# Substitutions in a minibinder against chorismate dehydratase

A tryptophan on a strand of the target, followed directly by an aspartate and a histidine in a loop, was the most distinctive landmark of this site. The target was chorismate dehydratase from Verrucomicrobiota, and the binder was a helical minibinder of 77 residues. All structures and all changes in binding described here were computed, and none was confirmed by measurement.

Target sequence: MKIGCVPYDHAKPFASGWKAGEVVWDHPKGLVGRLHRGEVEVALIPVWEVLSGEKYRVVDGLGVGSRGEIRSVAVFHEKALAECQGIALTPHSMSSVQLWRVLAKGALGVNLEERSDGEARLKIGDVALRGWKKSGGKGLTDLGSVWWSWTGKPFVFGVWAMRHDFRPKAGEVEKFREGCLAGIQQRGEKAADDFEKEYVTKCIRYELGAEEKEGMAEFAKRSGIEVRKIEYL

Starting binder: SEKEERKKKQDQYLDEIDKLAEKAAEDGIPFDNEDFLKELKKLLEEALEYADDPGIRKWIKDMLEIAENNLKKIASR

Structure prediction before any mutation:
């Protein structure tokens, strides 16, 4: 299968189970576009696209999420969040923007104006990880922690999606799953330092099980959209 | 100090990389755009000259590998 992936630390463990050059690297929005154009057959895309966008088939058992801290999805703010008047959002992922909106209203009880010069800044991915490491977790609100405290359910931010009309060859999805699992098993050994090791082995969870699927449904429900049925392969 | 000046340079290039990626995402520029990849590679190489932290060095090297592989794919089209 032609693979699309994000060039982020949470997703790189998957790649160690693949052959070099088998993957198309792109930003999350770019991967959604490539999937629809048939340039890739399976891609790690934002959960929000699967919940609210087009119909997809999803690789069962695998994803990226957390049960608590994500570290790579956080709002950075020097003063108390309730004292901030504005928030700068990210162009990289609508899942994190939607998560912020749901949490701001329902969990945090804050109402910040969405503007590019906001005192608070939503950061995702490796930018957020560098900020987290630099401050030791101070001066930020980890959106995974807020979600977990509010709902008691896992948060899934990325899933392996295929077009609804894609028909994999026999055993092709299972081979992809096996490659991903092999890569994930090496993630602690391949980490460059303790911060990365803790991130990929303790913060990020790669299982897409029943509780994770309940968390996805809860995210849709709290976002005010219909909980759709998802076909898992 | 020399260590502080090196870290300041490292952080300057990392900041430029982050701004480049953010602008690309806003403009819908894909990660296999040749001009984007060449600029990204240049900034990554400059950041690597000043990076001392093992985690930052690994991140830069991983991103360089991705950029170089995408540039190779473009050249083979």
């Amino acid at each position: 299968m032609k693979i699309g992936c994000v060039p982020y630390d949470h997703a790189k463990p998957f790649a160690s189970g693949w052959k070099a050059g088998e993957v198309v690297w792109d930003h999350p929005k770019g991967l959604v576009g490539r999937l629809h154009r048939g340039e890739v057959e399976v891609a790690l895309i934002p959960v929000w696209e699967v919940l609210s966008g087009e119909k997809y088939r999803v690789v069962d058992g695998l994803g990226v999420g957390s049960r608590g801290e994500i570290r790579s999805v956080a709002v950075f703010h020097e003063k108390a969040l309730a004292e901030c008047q504005g928030i700068a959002l990210t162009p990289h992922s609508m899942s994190s923007v939607q998560l912020w909106r749901v949490l701001a209203k329902g969990a945090l009880g804050v109402n910040l104006e969405e503007r590019s010069d906001g005192e608070a800044r939503l950061k995702i991915g490796d930018v957020a990880l560098r900020g987290w490491k630099k401050s030791g977790g101070k001066g930020l609100t980890d959106l995974g922690s807020v979600w977990w405290s509010w709902t008691g359910k896992p948060f899934v931010f990325g899933v392996w999606a295929m077009r609804h009309d894609f028909r994999p060859k026999a055993g092709e999805v299972e081979k992809f799953r096996e490659g991903c699992l092999a890569g994930i098993q090496q993630r602690g050994e391949k980490a460059a330092d303790d911060f990365e090791k803790e991130y990929v082995t303790k913060c990020i969870r790669y299982e897409l099980g029943a509780e994770e699927k309940e968390g996805m449904a809860e995210f849709a429900k709290r976002s005010g959209i219909e909980v759709r049925k998802i076909e898992y392969l | 100090s020399e260590k502080e000046e090196r870290k300041k340079k490292q952080d300057q290039y990392l900041d430029e990389i982050d701004k480049l990626a953010e602008k690309a995402a806003e403009d819908g520029i894909p990660f296999d755009n040749e001009d984007f990849l060449k600029e990204l590679k240049k900034l990554l190489e400059e950041a690597l000259e000043y990076a001392d932290d093992p985690g930052i060095r690994k991140w830069i090297k991983d991103m360089l590998e991705i950029a170089e592989n995408n540039l190779k794919k473009i050249a083979s089209r």

Each variant was built on the baseline, the best design up to that point, and compared with it.

1. The first variant carried Asp11→Glu + Phe31→Ile + Lys58→Arg. In the binder's first helix, Asp11 had grazed target Lys134. Loop residue Phe31 had packed against target Pro7, Trp25, Asp26 and His27, with a backbone hydrogen bond to Asp26. Lys58, in the third helix, had rested on target Ala192 and formed a salt bridge with Glu196. Predicted affinity stood below that of the baseline. Glu11 gained a salt bridge to Lys134, but Ile31 no longer reached Pro7 or His27, and Arg58 let go of Glu196. A short, branched side chain may have covered this patch less well than a flat ring.

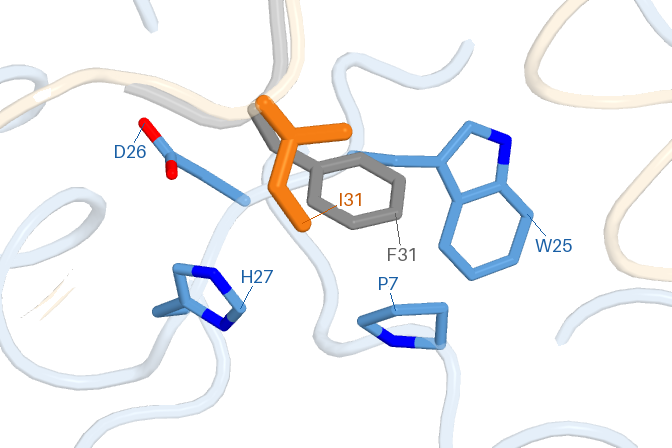
Binder Phe31→Ile beside target Pro7, Trp25, Asp26 and His27, with the old side chain gray, the new one orange and target residues blue. Dashes in these pictures mark polar contacts in a single prediction; a bond that most other predictions lack is treated as absent in the text.

2. Next came Glu22→Val + Trp59→Glu. Glu22, in the first helix, had lain against target Pro91, while Trp59, in the third, had packed on target Asp126 and hydrogen-bonded to it. Computed binding dropped. Val22 still touched Pro91, and Glu59 found a salt bridge with target Arg130, but it also put a negative charge beside Asp126. Trading a hydrogen-bond donor for a repelling carboxylate plausibly outweighed the new pairing.

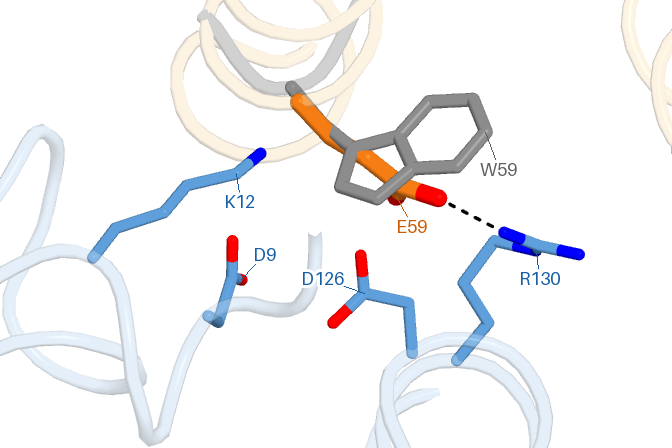
Binder Trp59→Glu among target Asp9, Lys12, Asp126 and Arg130.

3. Phe36→Leu + Ile66→Leu + Asn70→Phe altered the second and third helices. Phe36 had brushed target His27, Ile66 had packed on target Pro7 and Trp25, and Asn70 had only skimmed Trp25. This binder was predicted to stick far worse than the baseline. No reliable bound arrangement emerged, so there were no new contacts to inspect. Leucine is as hydrophobic as isoleucine but branches differently, and that change, together with a bulky ring one turn away, may have spoiled the fit around Trp25.

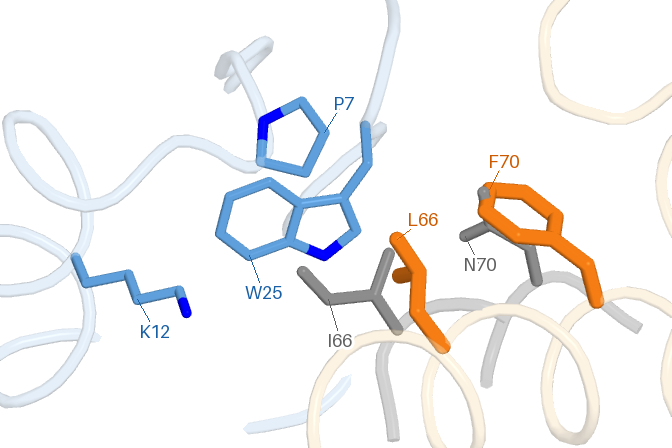
Binder Ile66→Leu + Asn70→Phe near target Pro7, Lys12 and Trp25.

4. Asp18→Asn + Ile66→Gln put amides at two positions. Asp18, in the first helix, had packed on target Val127 and paired with Arg130, and Ile66 had covered target Pro7 and Trp25. Modeling suggested that the binder lost much of its affinity, and it could not be placed with confidence. Asparagine lacks the charge for a salt bridge, and glutamine brings a polar group to a largely nonpolar surface. Either could have been responsible.

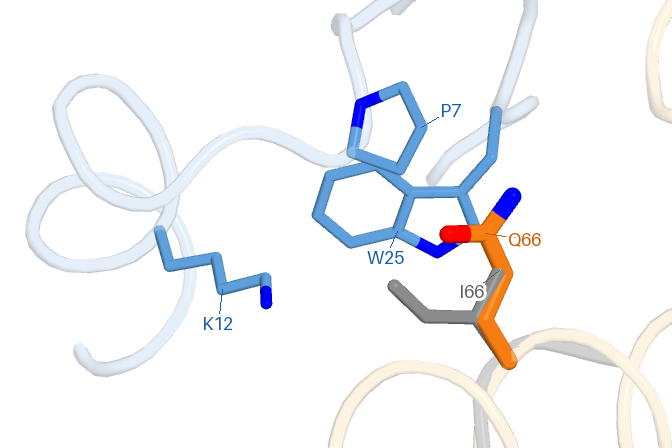
Binder Ile66→Gln, laid onto the earlier design's pose, with target Pro7, Lys12 and Trp25.

5. Phe31→Asn + Asp62→Gly replaced the ring beside target Trp25 and His27, along with a third-helix aspartate that had packed and paired with target Lys12. For this variant, predicted binding was much lower, and its position on the target was uncertain. Asparagine offers little nonpolar surface, while glycine removes the charge and tends to loosen a helix, so both sites probably suffered.

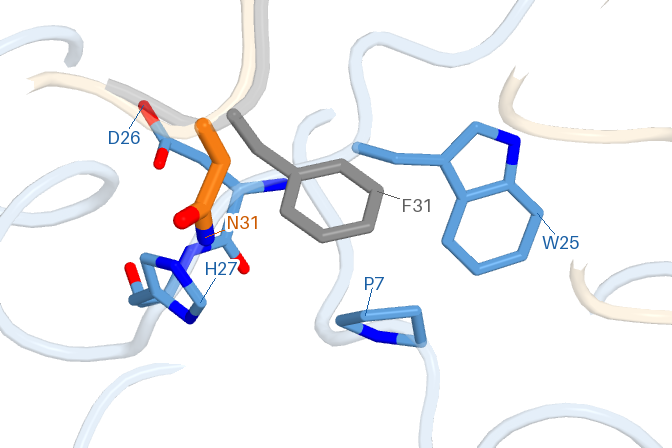
Binder Phe31→Asn, overlaid on the earlier design's pose, with target Pro7, Trp25, Asp26 and His27.

6. Phe31→Leu + Asp32→Arg + Ile66→Arg changed both residues that lay against target Pro7 and Trp25, as well as the loop aspartate that had paired with target Arg34. These substitutions severely impaired modeled binding and left no dependable complex. Arg32 would have faced a like charge, and Arg66 would have brought a charge onto nonpolar rings. Leucine's share of the loss could not be separated from theirs.

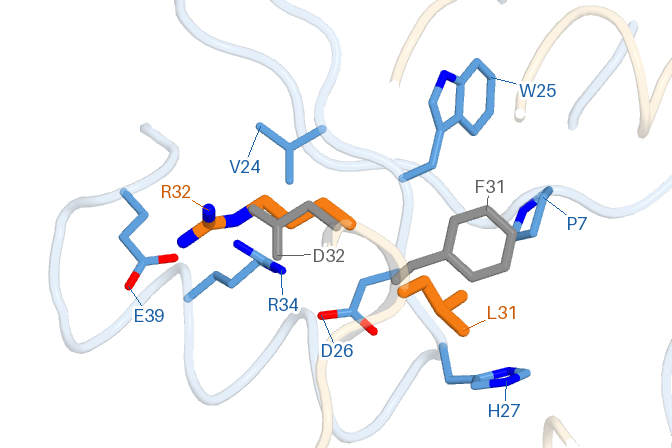
Binder Phe31→Leu + Asp32→Arg near target Trp25, Asp26, His27 and Arg34.

7. In Glu22→Tyr + Phe31→Met + Lys58→Asn, the outgoing residues had touched, respectively, target Pro91, the patch around Trp25, and Ala192 with Glu196. Predicted affinity stood far below the baseline's. Yet Tyr22 still lay on Pro91, Met31 kept all the partners of phenylalanine, and Asn58 stayed on Ala192 while losing Glu196. The contacts did not readily explain so large a fall, though a flexible methionine may touch the same residues as a ring and hold them less firmly.

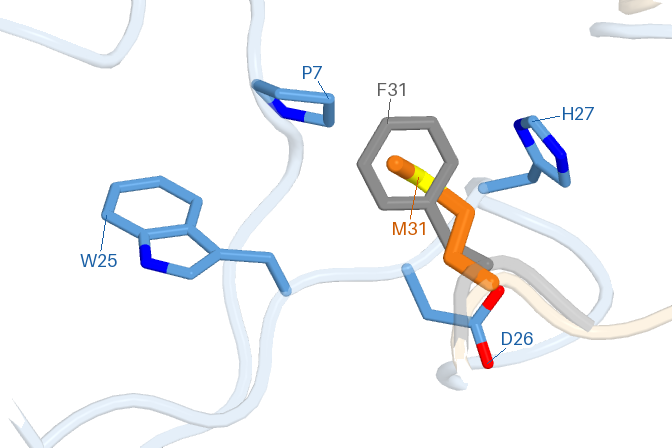
Binder Phe31→Met with target Pro7, Trp25, Asp26 and His27.

8. Then came Ala21→Arg + Pro30→His + Lys58→Arg. Ala21, in the first helix, had barely reached target His27 and His92. Loop residue Pro30 had grazed target Asp26 and Arg34, and Lys58 had paired with target Glu196. Computed binding stayed about level, and the starting design remained the baseline. Arg21 formed a salt bridge with target Asp126, His30 settled on target Gly30, and Arg58 exchanged Glu196 for a hydrogen bond to the backbone of target Lys190. Elsewhere, binder Asp32 lost its salt bridge, Trp59 lost its hydrogen bond, and Asp18 came close to the like charge of Asp126. Gains and losses apparently canceled, which suggested that the Glu196 bridge was not indispensable.

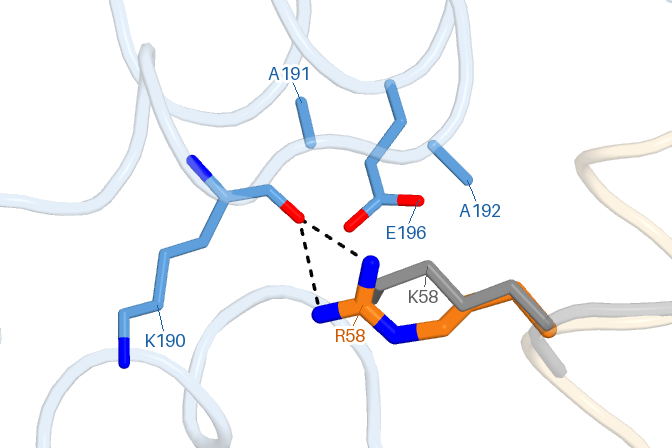
Binder Lys58→Arg beside target Lys190, Ala191, Ala192 and Glu196.

9. Leu14→Gln + Glu22→Arg + Phe31→Tyr followed. Leu14, in the first helix, had only brushed target Arg130, Glu22 had rested on target Pro91, and Phe31 had occupied the patch by target Trp25. This binder was expected to stick far worse than the baseline, and no convincing pose was found. Glutamine might have weakened the binder's own packing, or the charge reversal at position 22 might have been unwelcome. The added hydroxyl at position 31 could not be judged in this company.

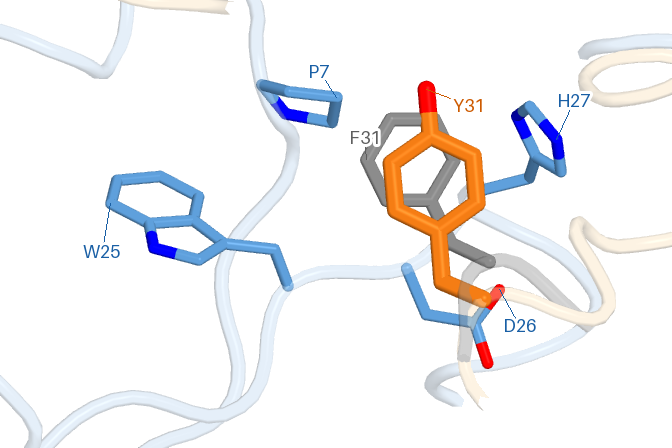
Binder Phe31→Tyr, placed on the earlier design's pose, with target Pro7, Trp25, Asp26 and His27.

10. Ala25→Tyr + Phe31→Ile enlarged a first-helix residue that had packed on target Pro91 and His92, and removed the ring that had met target Pro7 and His27. Modeling suggested a large loss of affinity, with no well-defined complex. Ile31 had kept a pose in the first variant, so the deeper loss here hinted that tyrosine was hard to accommodate in alanine's place, although the other substitutions differed too.

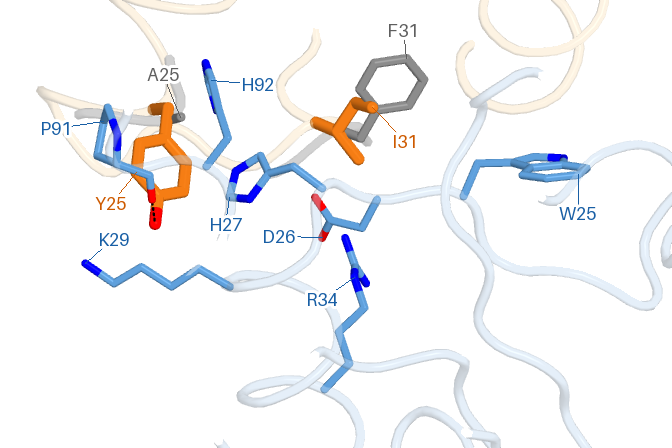
Binder Phe31→Ile + Ala25→Tyr near target Trp25, Asp26, His27, Pro91 and His92.

11. Ala21→Met + Phe31→Tyr revisited the alanine at the fringe of target His27 and His92 and the ring against target Pro7, Trp25, Asp26 and His27. For this pair, predicted binding was higher, and it became the baseline. Met21 only grazed His92. Tyr31 gave up Trp25 but kept Pro7, His27 and Asp26, including the backbone hydrogen bond. Binder Ala25 now packed on His27, and binder Ile29 made a backbone hydrogen bond to it. The loop seemed to have seated more closely around that histidine, though neither substitution could take the credit alone. Tyrosine by itself was evidently not enough to explain the ninth variant's loss.

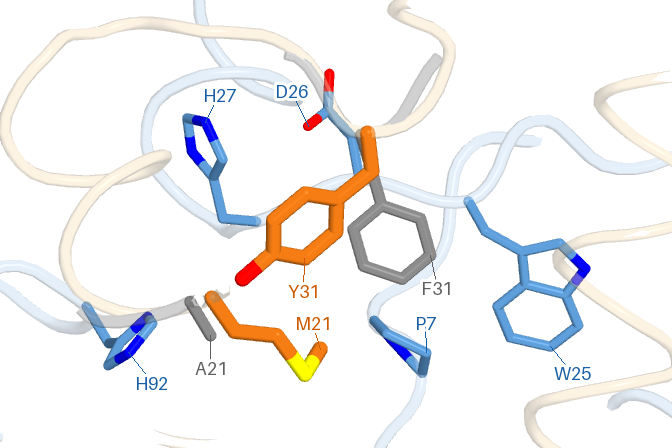
Binder Phe31→Tyr + Ala21→Met with target Pro7, Trp25, Asp26, His27 and His92.

12. With Met21 and Tyr31 carried forward, Asp18→Tyr + Ile66→Trp replaced the partner of target Val127 and Arg130 and the residue lying across target Pro7 and Trp25. The pair greatly impaired computed binding. Tyr18 packed on target Asp126 and Arg130 without a salt bridge, and Trp66 touched Trp25 but not Pro7. Binder Glu22 also left target Pro91, and Lys58 stopped packing on target Glu196. The larger rings may have nudged the binder out of its seat.

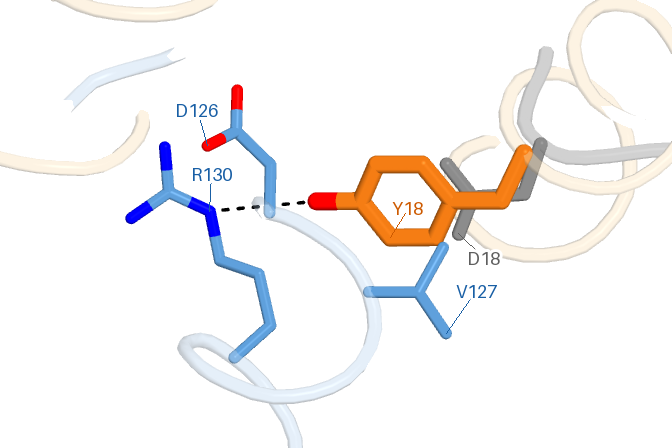
Binder Asp18→Tyr beside target Asp126, Val127 and Arg130.

13. The next combination was Ala25→Gly + Ile29→Glu + Met63→Phe. Ala25 had packed on target His27 and Pro91, Ile29 had bonded through its backbone to His27, and Met63, in the third helix, had lain on target Pro7. Predicted affinity fell far below that of the baseline, and the binder had no trustworthy placement. Glycine removed a packing methyl group, glutamate put a charge into the loop, and phenylalanine may have been too rigid for methionine's space. Their effects could not be told apart.

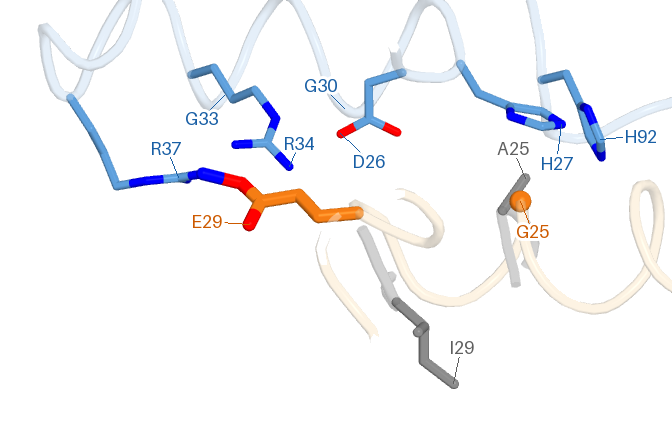
Binder Ala25→Gly + Ile29→Glu near target Asp26, His27, Arg34 and His92.

14. Asp18→Leu + Glu22→Met + Trp59→Leu put aliphatic side chains in place of the partners of target Arg130, Pro91 and Asp126, respectively. Modeled binding dropped steeply, and no credible pose remained. Leucine can neither pair with arginine nor donate a side-chain hydrogen bond to aspartate, so these charged target residues were probably left poorly satisfied.

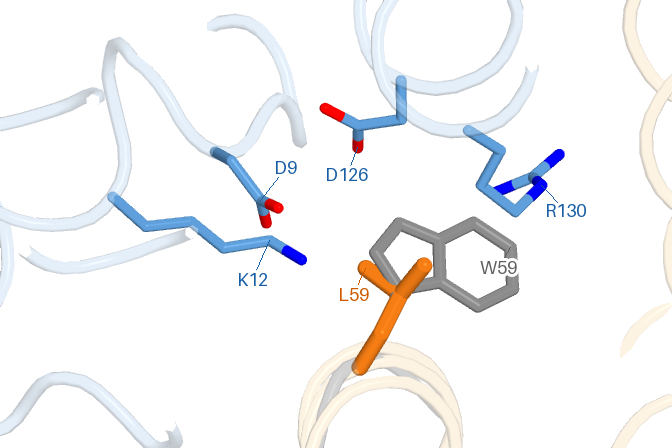
Binder Trp59→Leu, superimposed on the earlier design's pose, with target Asp9, Lys12, Asp126 and Arg130.

15. Ala25→Tyr + Met63→Ile changed the small residue against target His27 and Pro91 and the methionine on target Pro7. This binder was predicted to stick worse than the baseline. Tyr25 packed on target His27, Lys29, Pro91 and His92 and hydrogen-bonded to the backbone of the latter two, while Ile63 kept Pro7. However, binder Glu22 and Glu26 both came away from Pro91. Tyrosine may have won its contacts by displacing its neighbors, and isoleucine may have fitted less well despite keeping the same partner.

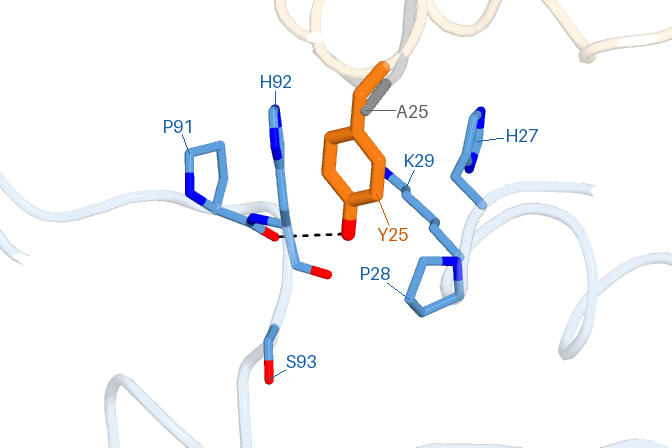
Binder Ala25→Tyr among target His27, Lys29, Pro91 and His92.

16. Lys7→Glu + Asn70→Ser + Ser76→Ala involved more peripheral residues. Lys7, in the first helix, and Ser76, in the third, had no steady target contact in the baseline, and Asn70 had just skimmed target Trp25. Modeling suggested that the binder gained affinity, and this variant became the baseline. Ser70 still only grazed Trp25 and the other two stayed clear of the target, so their contacts did not explain the gain. Glu7 may have suited the positive charge of target Lys134, which Lys7 had approached in the starting design, and alanine generally favors a helix.

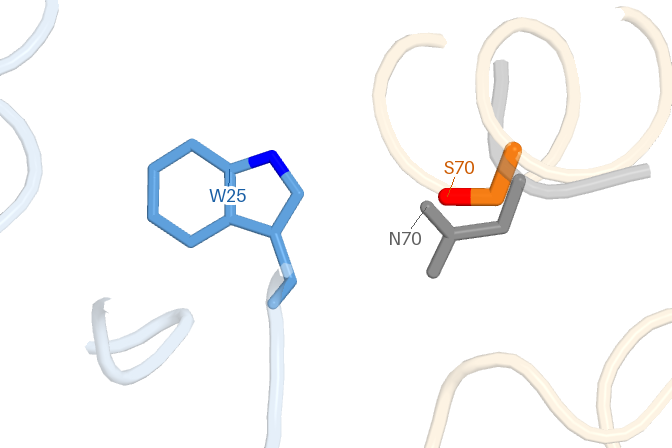
Binder Asn70→Ser next to target Trp25.

That variant was the best overall, carrying Lys7→Glu + Ala21→Met + Phe31→Tyr + Asn70→Ser + Ser76→Ala. It was predicted to bind far better than the starting design, with a confidently modeled interface that included a salt bridge from binder Asp11 to target Lys134.

Final binder: SEKEEREKKQDQYLDEIDKLMEKAAEDGIPYDNEDFLKELKKLLEEALEYADDPGIRKWIKDMLEIAENSLKKIAAR

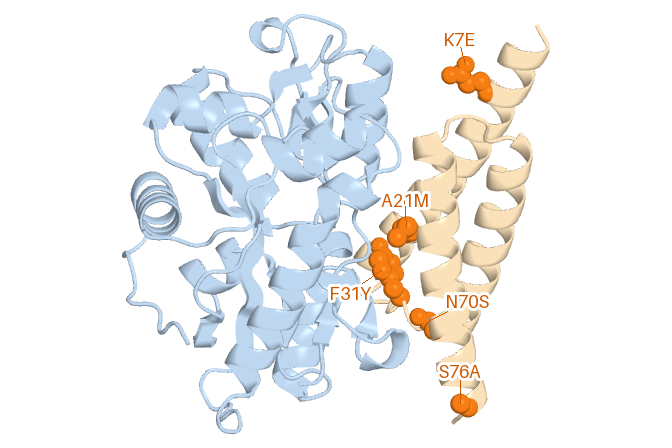
The whole final complex, with the target pale blue, the binder pale orange and the side chains that differ from the start as orange spheres.

Because substitutions always came in groups, the lessons for single positions remained inferences. At the patch formed by target Pro7, Trp25, Asp26 and His27, the predictions favored an aromatic ring at binder position 31, with isoleucine at 66 and methionine at 63. They favored a loop whose backbone bonded to Asp26 and His27, and a small alanine at 25, with Glu22 and Glu26 resting on target Pro91.

Around that center, the preferred designs answered the target's charges. Binder Asp18 met target Arg130, Asp32 met Arg34, Asp53 met Lys133, Asp62 lay on Lys12, and Trp59 donated a hydrogen bond to Asp126. Binder Lys58 paired with target Glu196, though that link seemed replaceable.

The predictions disfavored variants with a nonaromatic residue at binder position 31, any tested replacement of Asp18, Glu22, Ala25 or Ile66, or an acidic or aliphatic residue at 59. They favored keeping the central fit intact and making modest changes around it over adding bulk for the sake of more contacts.